The target is an Rpn family recombination-promoting nuclease/putative transposase from the Terrabacteria group, possibly a single domain of it: MSRATDVLIKARSPRHGTFLVANEIQFRPDSRMPQRMRAYAGLAEERYGLPVCPVVVNLLAPRSNMVIPESYHSELMGLMAHQDFRVLNLWEVDAQAVLEQNWSTLLPFVPILRGGQRPEVVRQALAQLRRREPG

The binder, a 91-residue minibinder, began as: MLVALLANLMGLYLMNAFGEDEMILEGEENVGDSPKDIQKIKVTVTRDKEKGKIYQHWKVNDKELDITLEDSKNAILMAMEAAPKLIDFLQ

Structure prediction before any mutation:
């Protein structure tokens, strides 16, 4: 099984200071994701010495009705490990919001967003991209 | 372009999920085989609380850049290839 990519982004905000966003991009949800996100978050924090915000991005819905996990938990001999992470499922993001805000960097994602597969929505996304082509 | 698109996506997502009003995201994208081929990406995402709108601004190697039409076409094609199930379902 192949994964799309691991992407590590350095972020900062007034509320949270400097941290890492540890991204895992998947075509479809993977039941092994909790173990991977636990490992990724730990390795990133150890290497860079910064707190880590782990985020999984799923491009397409699962082929089955699987439950998509949002955390890792294990217990062995009374020892416990836990790792929360965030899951962004693109098919749950409203395509209309992207179009209304004219977020040009997100227009390419429209066809896989919620409501984005409709031909009129795809045509509107393409039209908005063409208006950004002055140069 | 993946790092730039993801940084914008993460900026929007994290601002909404955690109630942030501003976020600066930085990443690097290797477009070749040498250190000289590394593009430095910086994305600033801000929320105008009065209007509720989120603005994003990004640079590559300190130059302001919008996504090009060709990059947009390629990303749309990639997204459509990733959604064959949805295309089949809609037929």
């Amino acid at each position: 099984m192949s994964r799309a990519t691991d992407v590590l982004i350095k972020a900062r905000s007034p509320r949270h200071g400097t941290f890492l966003v540890a991204n895992e991009i998947q075509f479809r949800p993977d039941s092994r994701m909790p173990q991977r996100m636990r490992a990724y978050a730990g390795l990133a924090e150890e290497r860079y010495g910064l707190p880590v915000c782990p985020v999984v991005v799923n491009l397409l819905a699962p082929r089955s009705n699987m439950v998509i996990p949002e955390s890792y938990h294990s217990e062995l001999m009374g020892l416990m490990a836990h790792q929360d992470f965030r899951v962004l499922n693109l098919w749950e993001v409203d395509a209309q919001a992207v179009l209304e805000q004219n977020w040009s960097t997100l227009l390419p994602f429209v066809p896989i967003l919620r409501g984005g597969q409709r031909p009129e929505v795809v045509r509107q996304a393409l039209a908005q991209l063409r208006r950004r082509e002055p140069g | 372009m993946l790092v730039a698109l993801l940084a914008n996506l993460m900026g929007l997502y994290l601002m909404n999920a955690f109630g942030e009003d501003e976020m600066i995201l930085e990443g690097e994208e290797n477009v070749g085989d040498s250190p000289k081929d590394i593009q430095k990406i910086k994305v600033t995402v801000t929320r105008d609380k009065e209007k509720g709108k989120i603005y994003q601004h990004w640079k590559v190697n300190d130059k302001e850049l919008d996504i090009t039409l060709e990059d947009s076409k390629n990303a749309i094609l990639m997204a459509m290839e990733a959604a064959p199930k949805l295309i089949d379902f809609l037929q």

Every structure and every outcome here was computed; nothing was measured.

## Mutant 1: T44→I + E81→I

This pair was predicted to be neutral, and the incumbent stayed. T44 sat in the binder's second strand and E81 in its second helix, and neither had a steady contact with the target. The isoleucines that replaced them found none either. The only recorded change was elsewhere, where the binder's L5 stopped packing against the target's T105. With neither side chain engaging the target, a flat result was unsurprising.

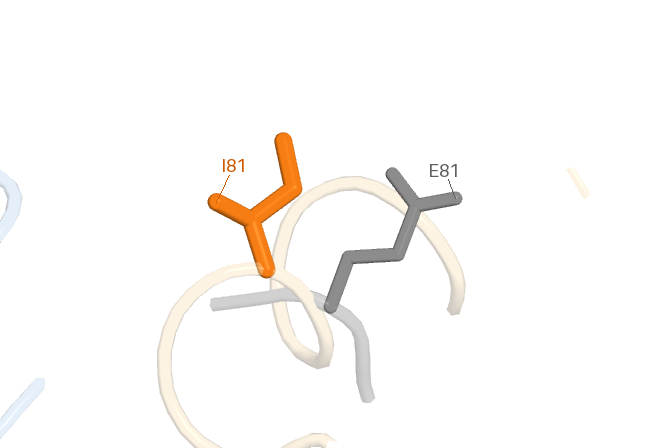
E81→I in close-up, with the old side chain in gray and the new one in orange; no target residue (blue) is close enough to be drawn. Here and below, any dashes link polar atoms that lie close in one sampled model; the discussion ignores those that don't recur across predictions.

## Mutant 2: L12→F + I76→L

The calculation hardly separated this mutant from the incumbent, which was kept. L12, in the binder's first helix, packed against W103 and L106 of the target, and phenylalanine held both contacts. I76, in the second helix, packed against P108 and L129. Leucine kept those and added P111 and L126, while L5 again lost T105. Both mutations swapped one greasy side chain for another, which probably explains why so little changed.

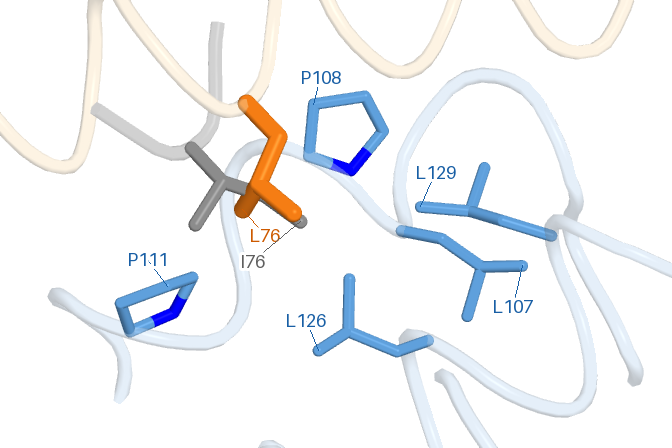
I76→L in close-up, with L107, P108, P111, L126 and L129 of the target.

## Mutant 3: A17→E + G27→A

This mutant came out ahead in the prediction and became the incumbent. A17, in helix 1, had no steady contact with the target. E17 packed against the target's R86 and formed a salt bridge with it. G27, in the binder's first strand, had also been idle, and its alanine now packed against I9. Elsewhere, L5 reached P108, M10 reached I9 and E22 reached P14. A negative glutamate facing a positive arginine is a natural match and may have helped, but the two mutations were never separated.

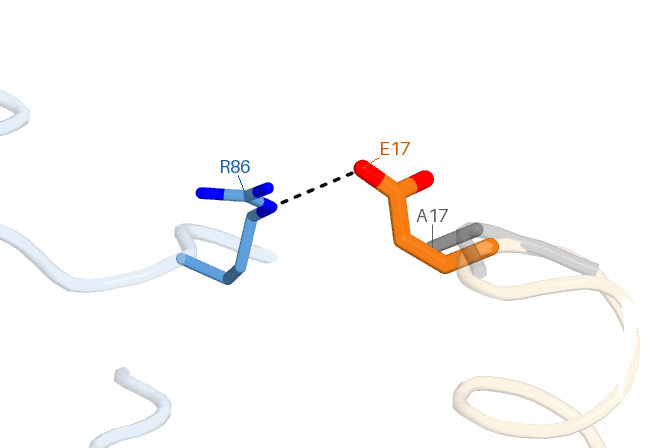
A17→E in close-up, with R86 of the target.

## Mutant 4: N8→L + L25→V

The prediction put this mutant far behind, so the incumbent stood. L8, in helix 1, kept the contact with T105 that N8 had made. In strand 1, L25 had packed against I9 and A11 of the target, and the smaller valine held only I9. The whole pose also shifted. V3 lost V7, M10 lost V21 and Y13 lost V55, while M23 gained S13, I54 gained W103 and L90 gained L60. Valine's smaller size may have left the spot by A11 underfilled, though the shift makes it hard to blame either mutation.

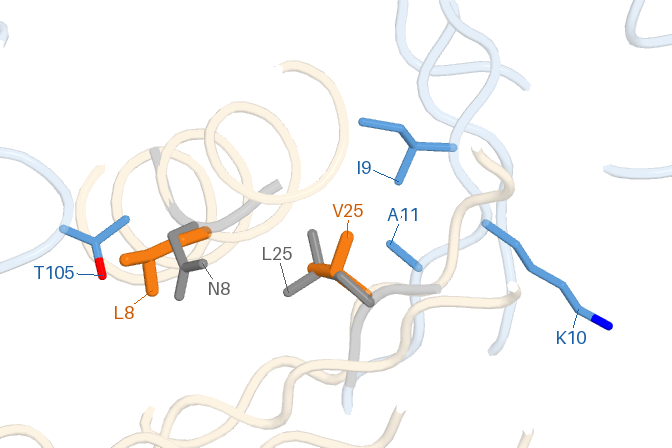
L25→V and N8→L in close-up, with I9, K10, A11 and T105 of the target.

## Mutant 5: N30→Q + L69→M

Predicted affinity stayed about level, and the incumbent was retained. N30, in strand 1, had no steady contact with the target, and neither did Q30. L69, in strand 4, had only grazed the target's R130, while M69 packed against it properly. Against that, E17 no longer packed on R86, and E22 lost P14. One modest gain beside two modest losses is consistent with a neutral result.

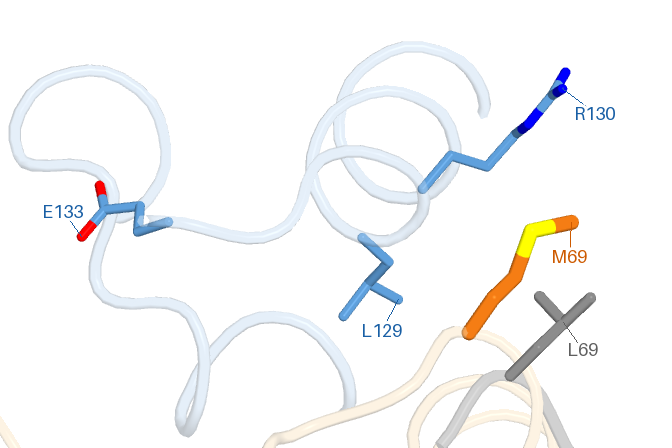
L69→M in close-up, with L129, R130 and E133 of the target.

## Mutant 6: A7→K + I67→V

This mutant was strongly disfavored by the calculation, and the incumbent remained. A7, in helix 1, sat at the edge of contact with the target's I9. I67, in strand 4, lightly touched S104, T105, R132 and E133. The mutant was not placed on the target with any confidence, so its contacts can't be read. A long, charged lysine beside a greasy isoleucine is a plausible culprit, but the valine was never tested apart from it.

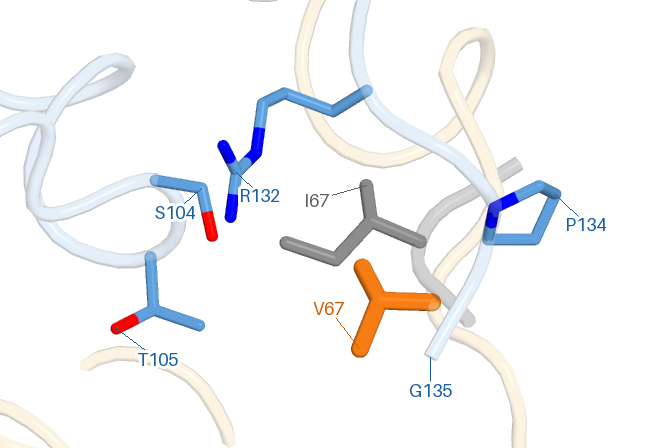
I67→V in close-up, with S104, T105, R132, P134 and G135 of the target.

## Mutant 7: L5→M + N8→Q

The pair ranked worse, leaving the incumbent in place. Both positions lie in helix 1. L5 packed against P108 and F109 of the target, and so did M5. N8 packed against T105, and so did Q8. M23 even picked up a contact with A11. The contacts therefore don't explain the lower ranking.

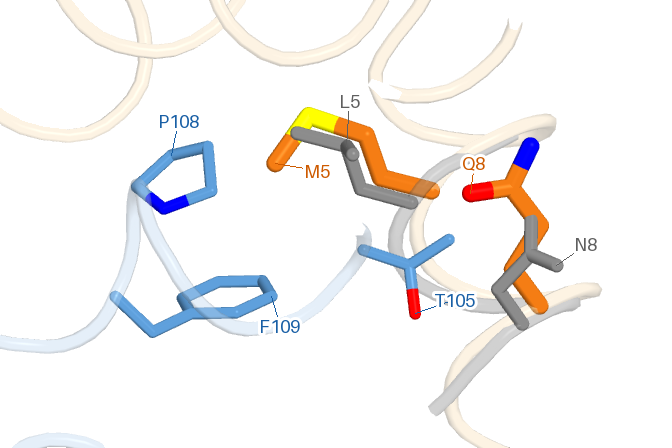
L5→M and N8→Q in close-up, with T105, P108 and F109 of the target.

## Mutant 8: N74→D + E81→I

This combination was predicted to be beneficial, and it took over as the incumbent. N74, in a loop, made no steady contact with the target before or after the change. E81→I had been tried earlier with a different partner, and there I81 touched nothing. Here the pose shifted, and I81 came lightly against L90, V93 and V98 of the target. The move had costs: N8 lost T105, and both L9 and L12 lost L106. A greasy side chain near greasy residues is a reasonable fit, but the contacts don't show what D74 contributed.

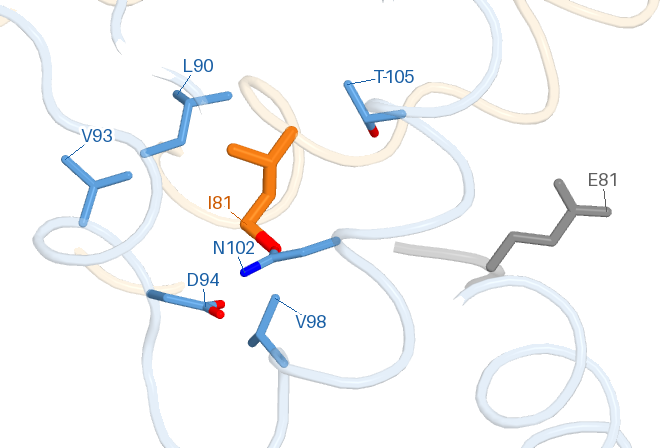
E81→I in close-up, with the old binder laid onto the new pose and L90, V93, D94, V98, N102 and T105 of the target.

## Mutant 9: I81→K + A82→G

Predicted affinity fell, and the incumbent was kept. K81 no longer touched L90, V93 and V98, and packed against the target's F27 instead. A82, the next residue in helix 2, had no steady contact, and G82 only brushed L60. The pose shifted again, and N8 regained T105, L9 regained L106 and L12 gained W103. Glycine tends to loosen helices, which may have counted against this mutant, but lysine arrived at the same time.

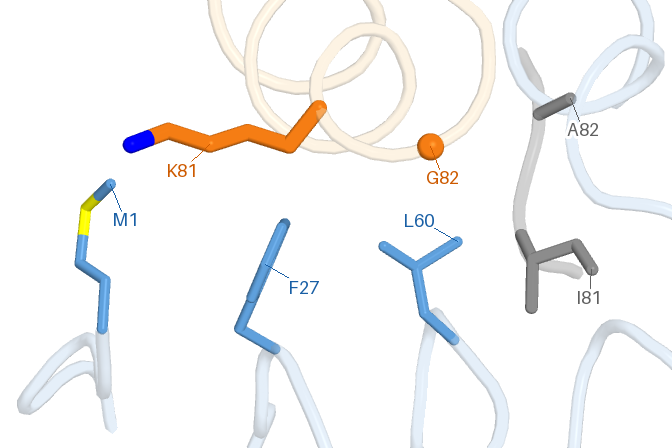
I81→K and A82→G in close-up, with the old binder laid onto the new pose and M1, F27 and L60 of the target.

## Mutant 10: T68→V + I81→K

This mutant was favored by the calculation and replaced the incumbent. T68, in strand 4, had no steady contact with the target, and V68 had none either. The lysine at position 81 now packed against the target's W103, and L77, also in helix 2, gained A97. Lysine's long chain can lie against an aromatic ring, so the W103 contact may have helped. The same lysine had appeared in a mutant that ranked worse, so its effect seems to depend on its company.

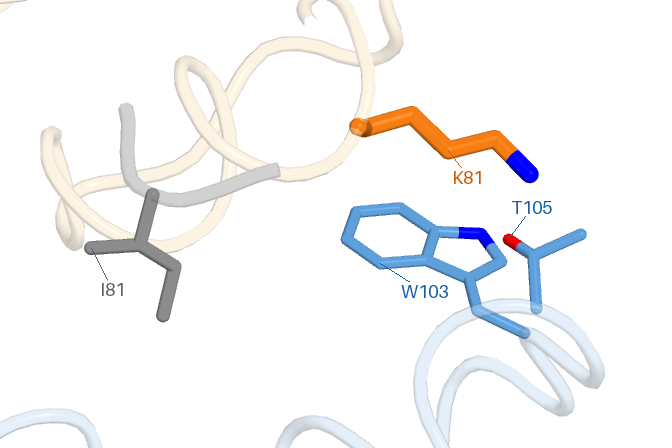
I81→K in close-up, with the old binder laid onto the new pose and W103 and T105 of the target.

## Mutant 11: E17→A + G19→P

The prediction dropped sharply, and the incumbent held. E17 had packed against R86 and formed a salt bridge with it, and alanine can do neither. G19, in the loop after helix 1, had lightly touched the target's R15. No trustworthy placement on the target came out, so the new contacts are unknown. The starting design had carried alanine at 17, so the rigid proline at 19 may have done much of the damage, although the two mutations weren't tested apart.

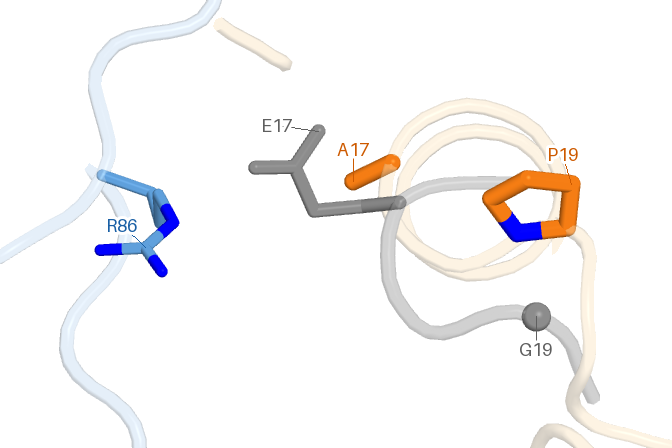
E17→A and G19→P in close-up, with the mutant laid onto the earlier design's pose and R86 of the target.

## Mutant 12: E22→K + L25→D

This mutant came out behind in the prediction, so the incumbent carried on. Both positions are in strand 1. K22 packed against P14 of the target, as E22 had, and D25 still packed against I9, as L25 had. The contact list barely moved, but its chemistry did: D25 set a negative charge against a greasy isoleucine, which is a likely penalty. Reversing the charge at 22 may also have mattered.

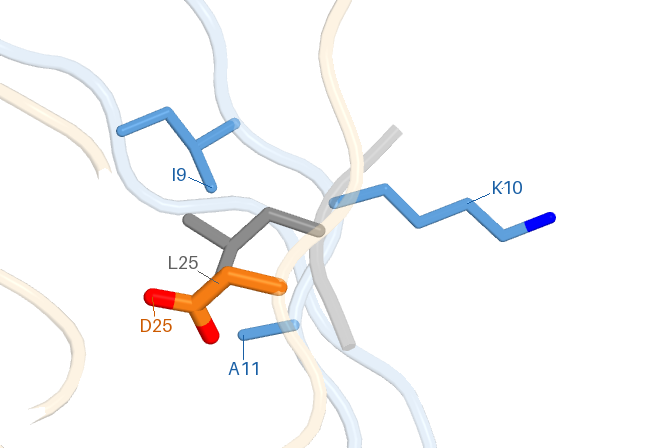
L25→D in close-up, with I9, K10 and A11 of the target.

## Mutant 13: F18→V + E20→W

The pair was predicted to be deleterious, and the incumbent was not displaced. F18, at the end of helix 1, had packed against the target's R86, and the smaller V18 had no steady contact. E20, in the loop that follows, had hydrogen bonded to S13 and H16 and packed against S13 and R15. W20 packed against S13 and H16, but the hydrogen bonds and the R15 contact were gone. E22 also lost P14, and M23 lost S13. Trading a polar, charged side chain for a bulky aromatic one probably suited this polar patch poorly.

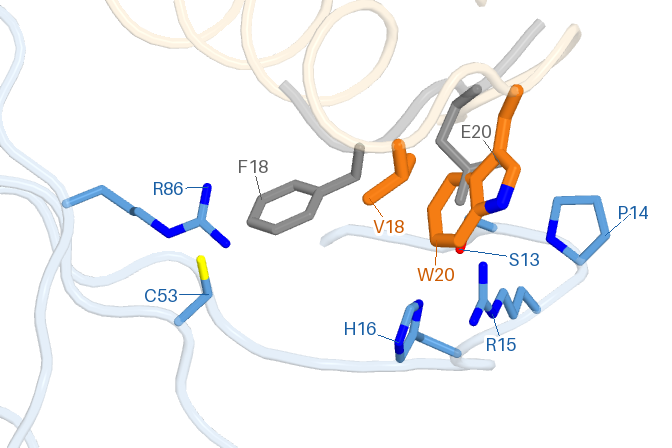
E20→W and F18→V in close-up, with S13, P14, R15, H16, C53 and R86 of the target.

## Mutant 14: A7→S + L25→H

This one ranked worse, and the incumbent stayed put. S7 grazed I9 of the target just as A7 had. H25 packed against I9 and added A11. L14 swapped F19 for V21, and L77 lost A97. Position 25 thus gained a contact while the mutant lost ground. One possible reason is that histidine is more polar than leucine and fits less well against I9 and A11.

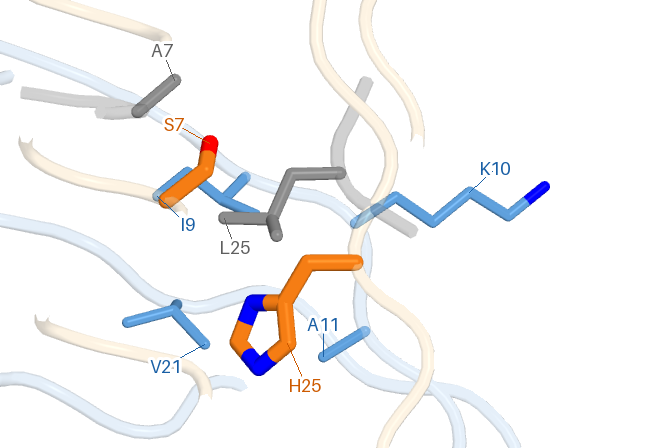
L25→H and A7→S in close-up, with I9, K10, A11 and V21 of the target.

## Mutant 15: Y13→M + E26→L

The calculation saw little difference, and the incumbent was left unchanged. Y13, in helix 1, packed against V55, R86 and L88 of the target, and M13 kept V55 and L88. In strand 1, residue 26 pairs with the target's K10 backbone to backbone, and that bond survived the change of side chain. E20 lost R15 and A27 lost I9. Methionine is long and greasy enough to cover much of what tyrosine covered, which may be why the cost was small.

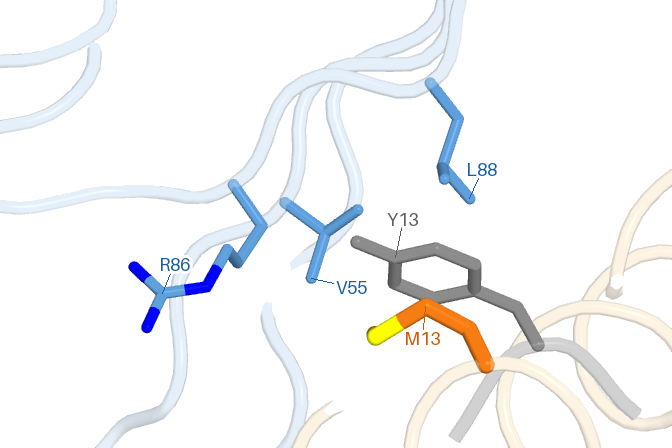
Y13→M in close-up, with V55, R86 and L88 of the target.

## Mutant 16: Y13→V + E20→D

Predicted affinity fell, and the incumbent was retained. V13 kept only L88 of the three target residues that Y13 had packed against. D20 still hydrogen bonded to S13 and H16 but no longer packed against R15. F18 exchanged R86 for H16, and L14 gained V21. Both new side chains are shorter than the old ones, so lost reach is the likely theme, with the blame unassigned between them.

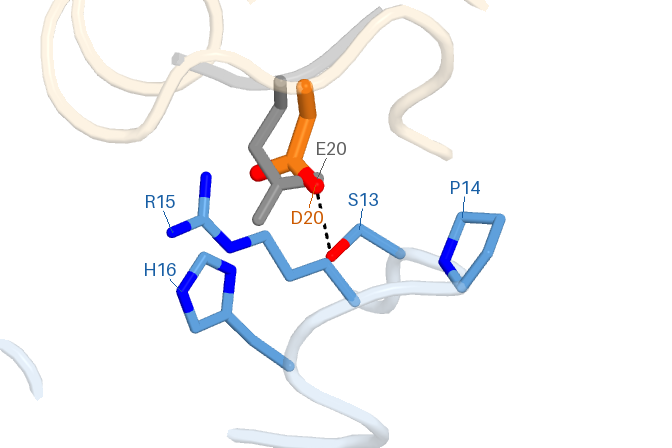
E20→D in close-up, with S13, P14, R15 and H16 of the target.

## Mutant 17: A7→L + I24→D

This mutant was predicted to be about neutral, so the incumbent was kept. L7 packed firmly against I9 of the target, which A7 had only grazed. In strand 1, residue 24 kept its backbone pairing with R12, and D24 added a salt bridge to that arginine. E26 also gained packing on K10. Meanwhile V3 lost V7, M10 lost V21 and L14 lost F19. The new contacts look attractive, but the losses along helix 1 may have cancelled them.

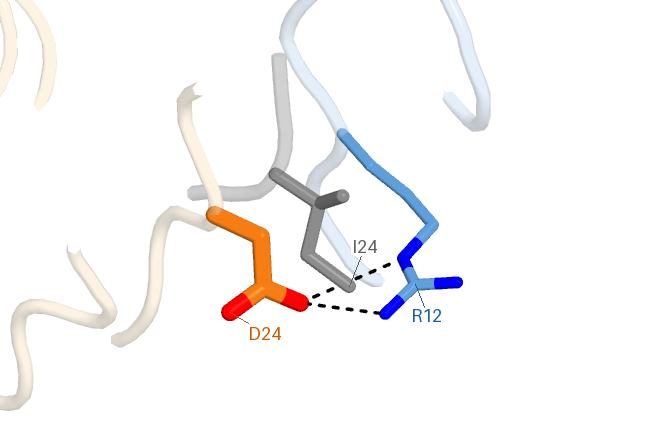
I24→D in close-up, with R12 of the target.

## The final design

The best design overall was the one that emerged from mutant 10. It carried A17→E, G27→A, T68→V, N74→D and E81→K relative to the start, and it ranked far better than the start in the prediction: MLVALLANLMGLYLMNEFGEDEMILEAEENVGDSPKDIQKIKVTVTRDKEKGKIYQHWKVNDKELDIVLEDSKDAILMAMKAAPKLIDFLQ

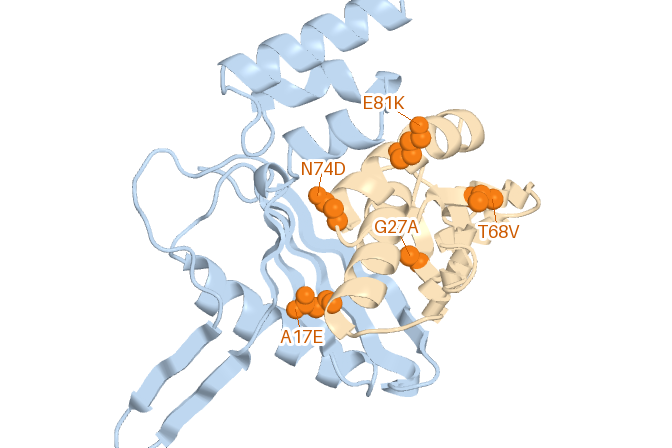
The whole final complex, with the target in pale blue, the binder in pale orange and the side chains that differ from the start as orange spheres.

## What this target wants from a binder

The predictions favor a greasy face on helix 1. L2, V3, L6, L9, M10, Y13 and L14 cover the target's V7, V21, N23, I25, V55 and L88, along with F19. At 13, a long side chain seems to be needed: methionine was tolerated, while valine appeared in a mutant that ranked worse.

At the end of that helix, the target's R86 favors a glutamate at 17 and an aromatic at 18, though neither was tested alone. Next comes a polar patch around S13, R15 and H16. Glutamate at 20 is the safest choice there, since the mutants with tryptophan or aspartate both ranked worse. Proline at 19 is best avoided.

Strand 1 pairs with the target's edge through the backbones of 24 and 26, and those side chains could change at little predicted cost. Position 25 is different. Valine, aspartate and histidine all came in mutants that ranked worse, each with a partner mutation, so leucine against I9 is the choice to keep. At position 7, small or greasy side chains were at least placed with confidence, whereas the mutant with lysine was not.

On helix 2, I76, L77 and M80 face the target's greasy stretch from L88 to L106, and a lysine at 81 can lie against W103. Its benefit depended on what came with it, and glycine at 82 is a doubtful companion. The changes at 68 and 74 came along with gains, but their contacts don't say why, so they are weak guides for a new design.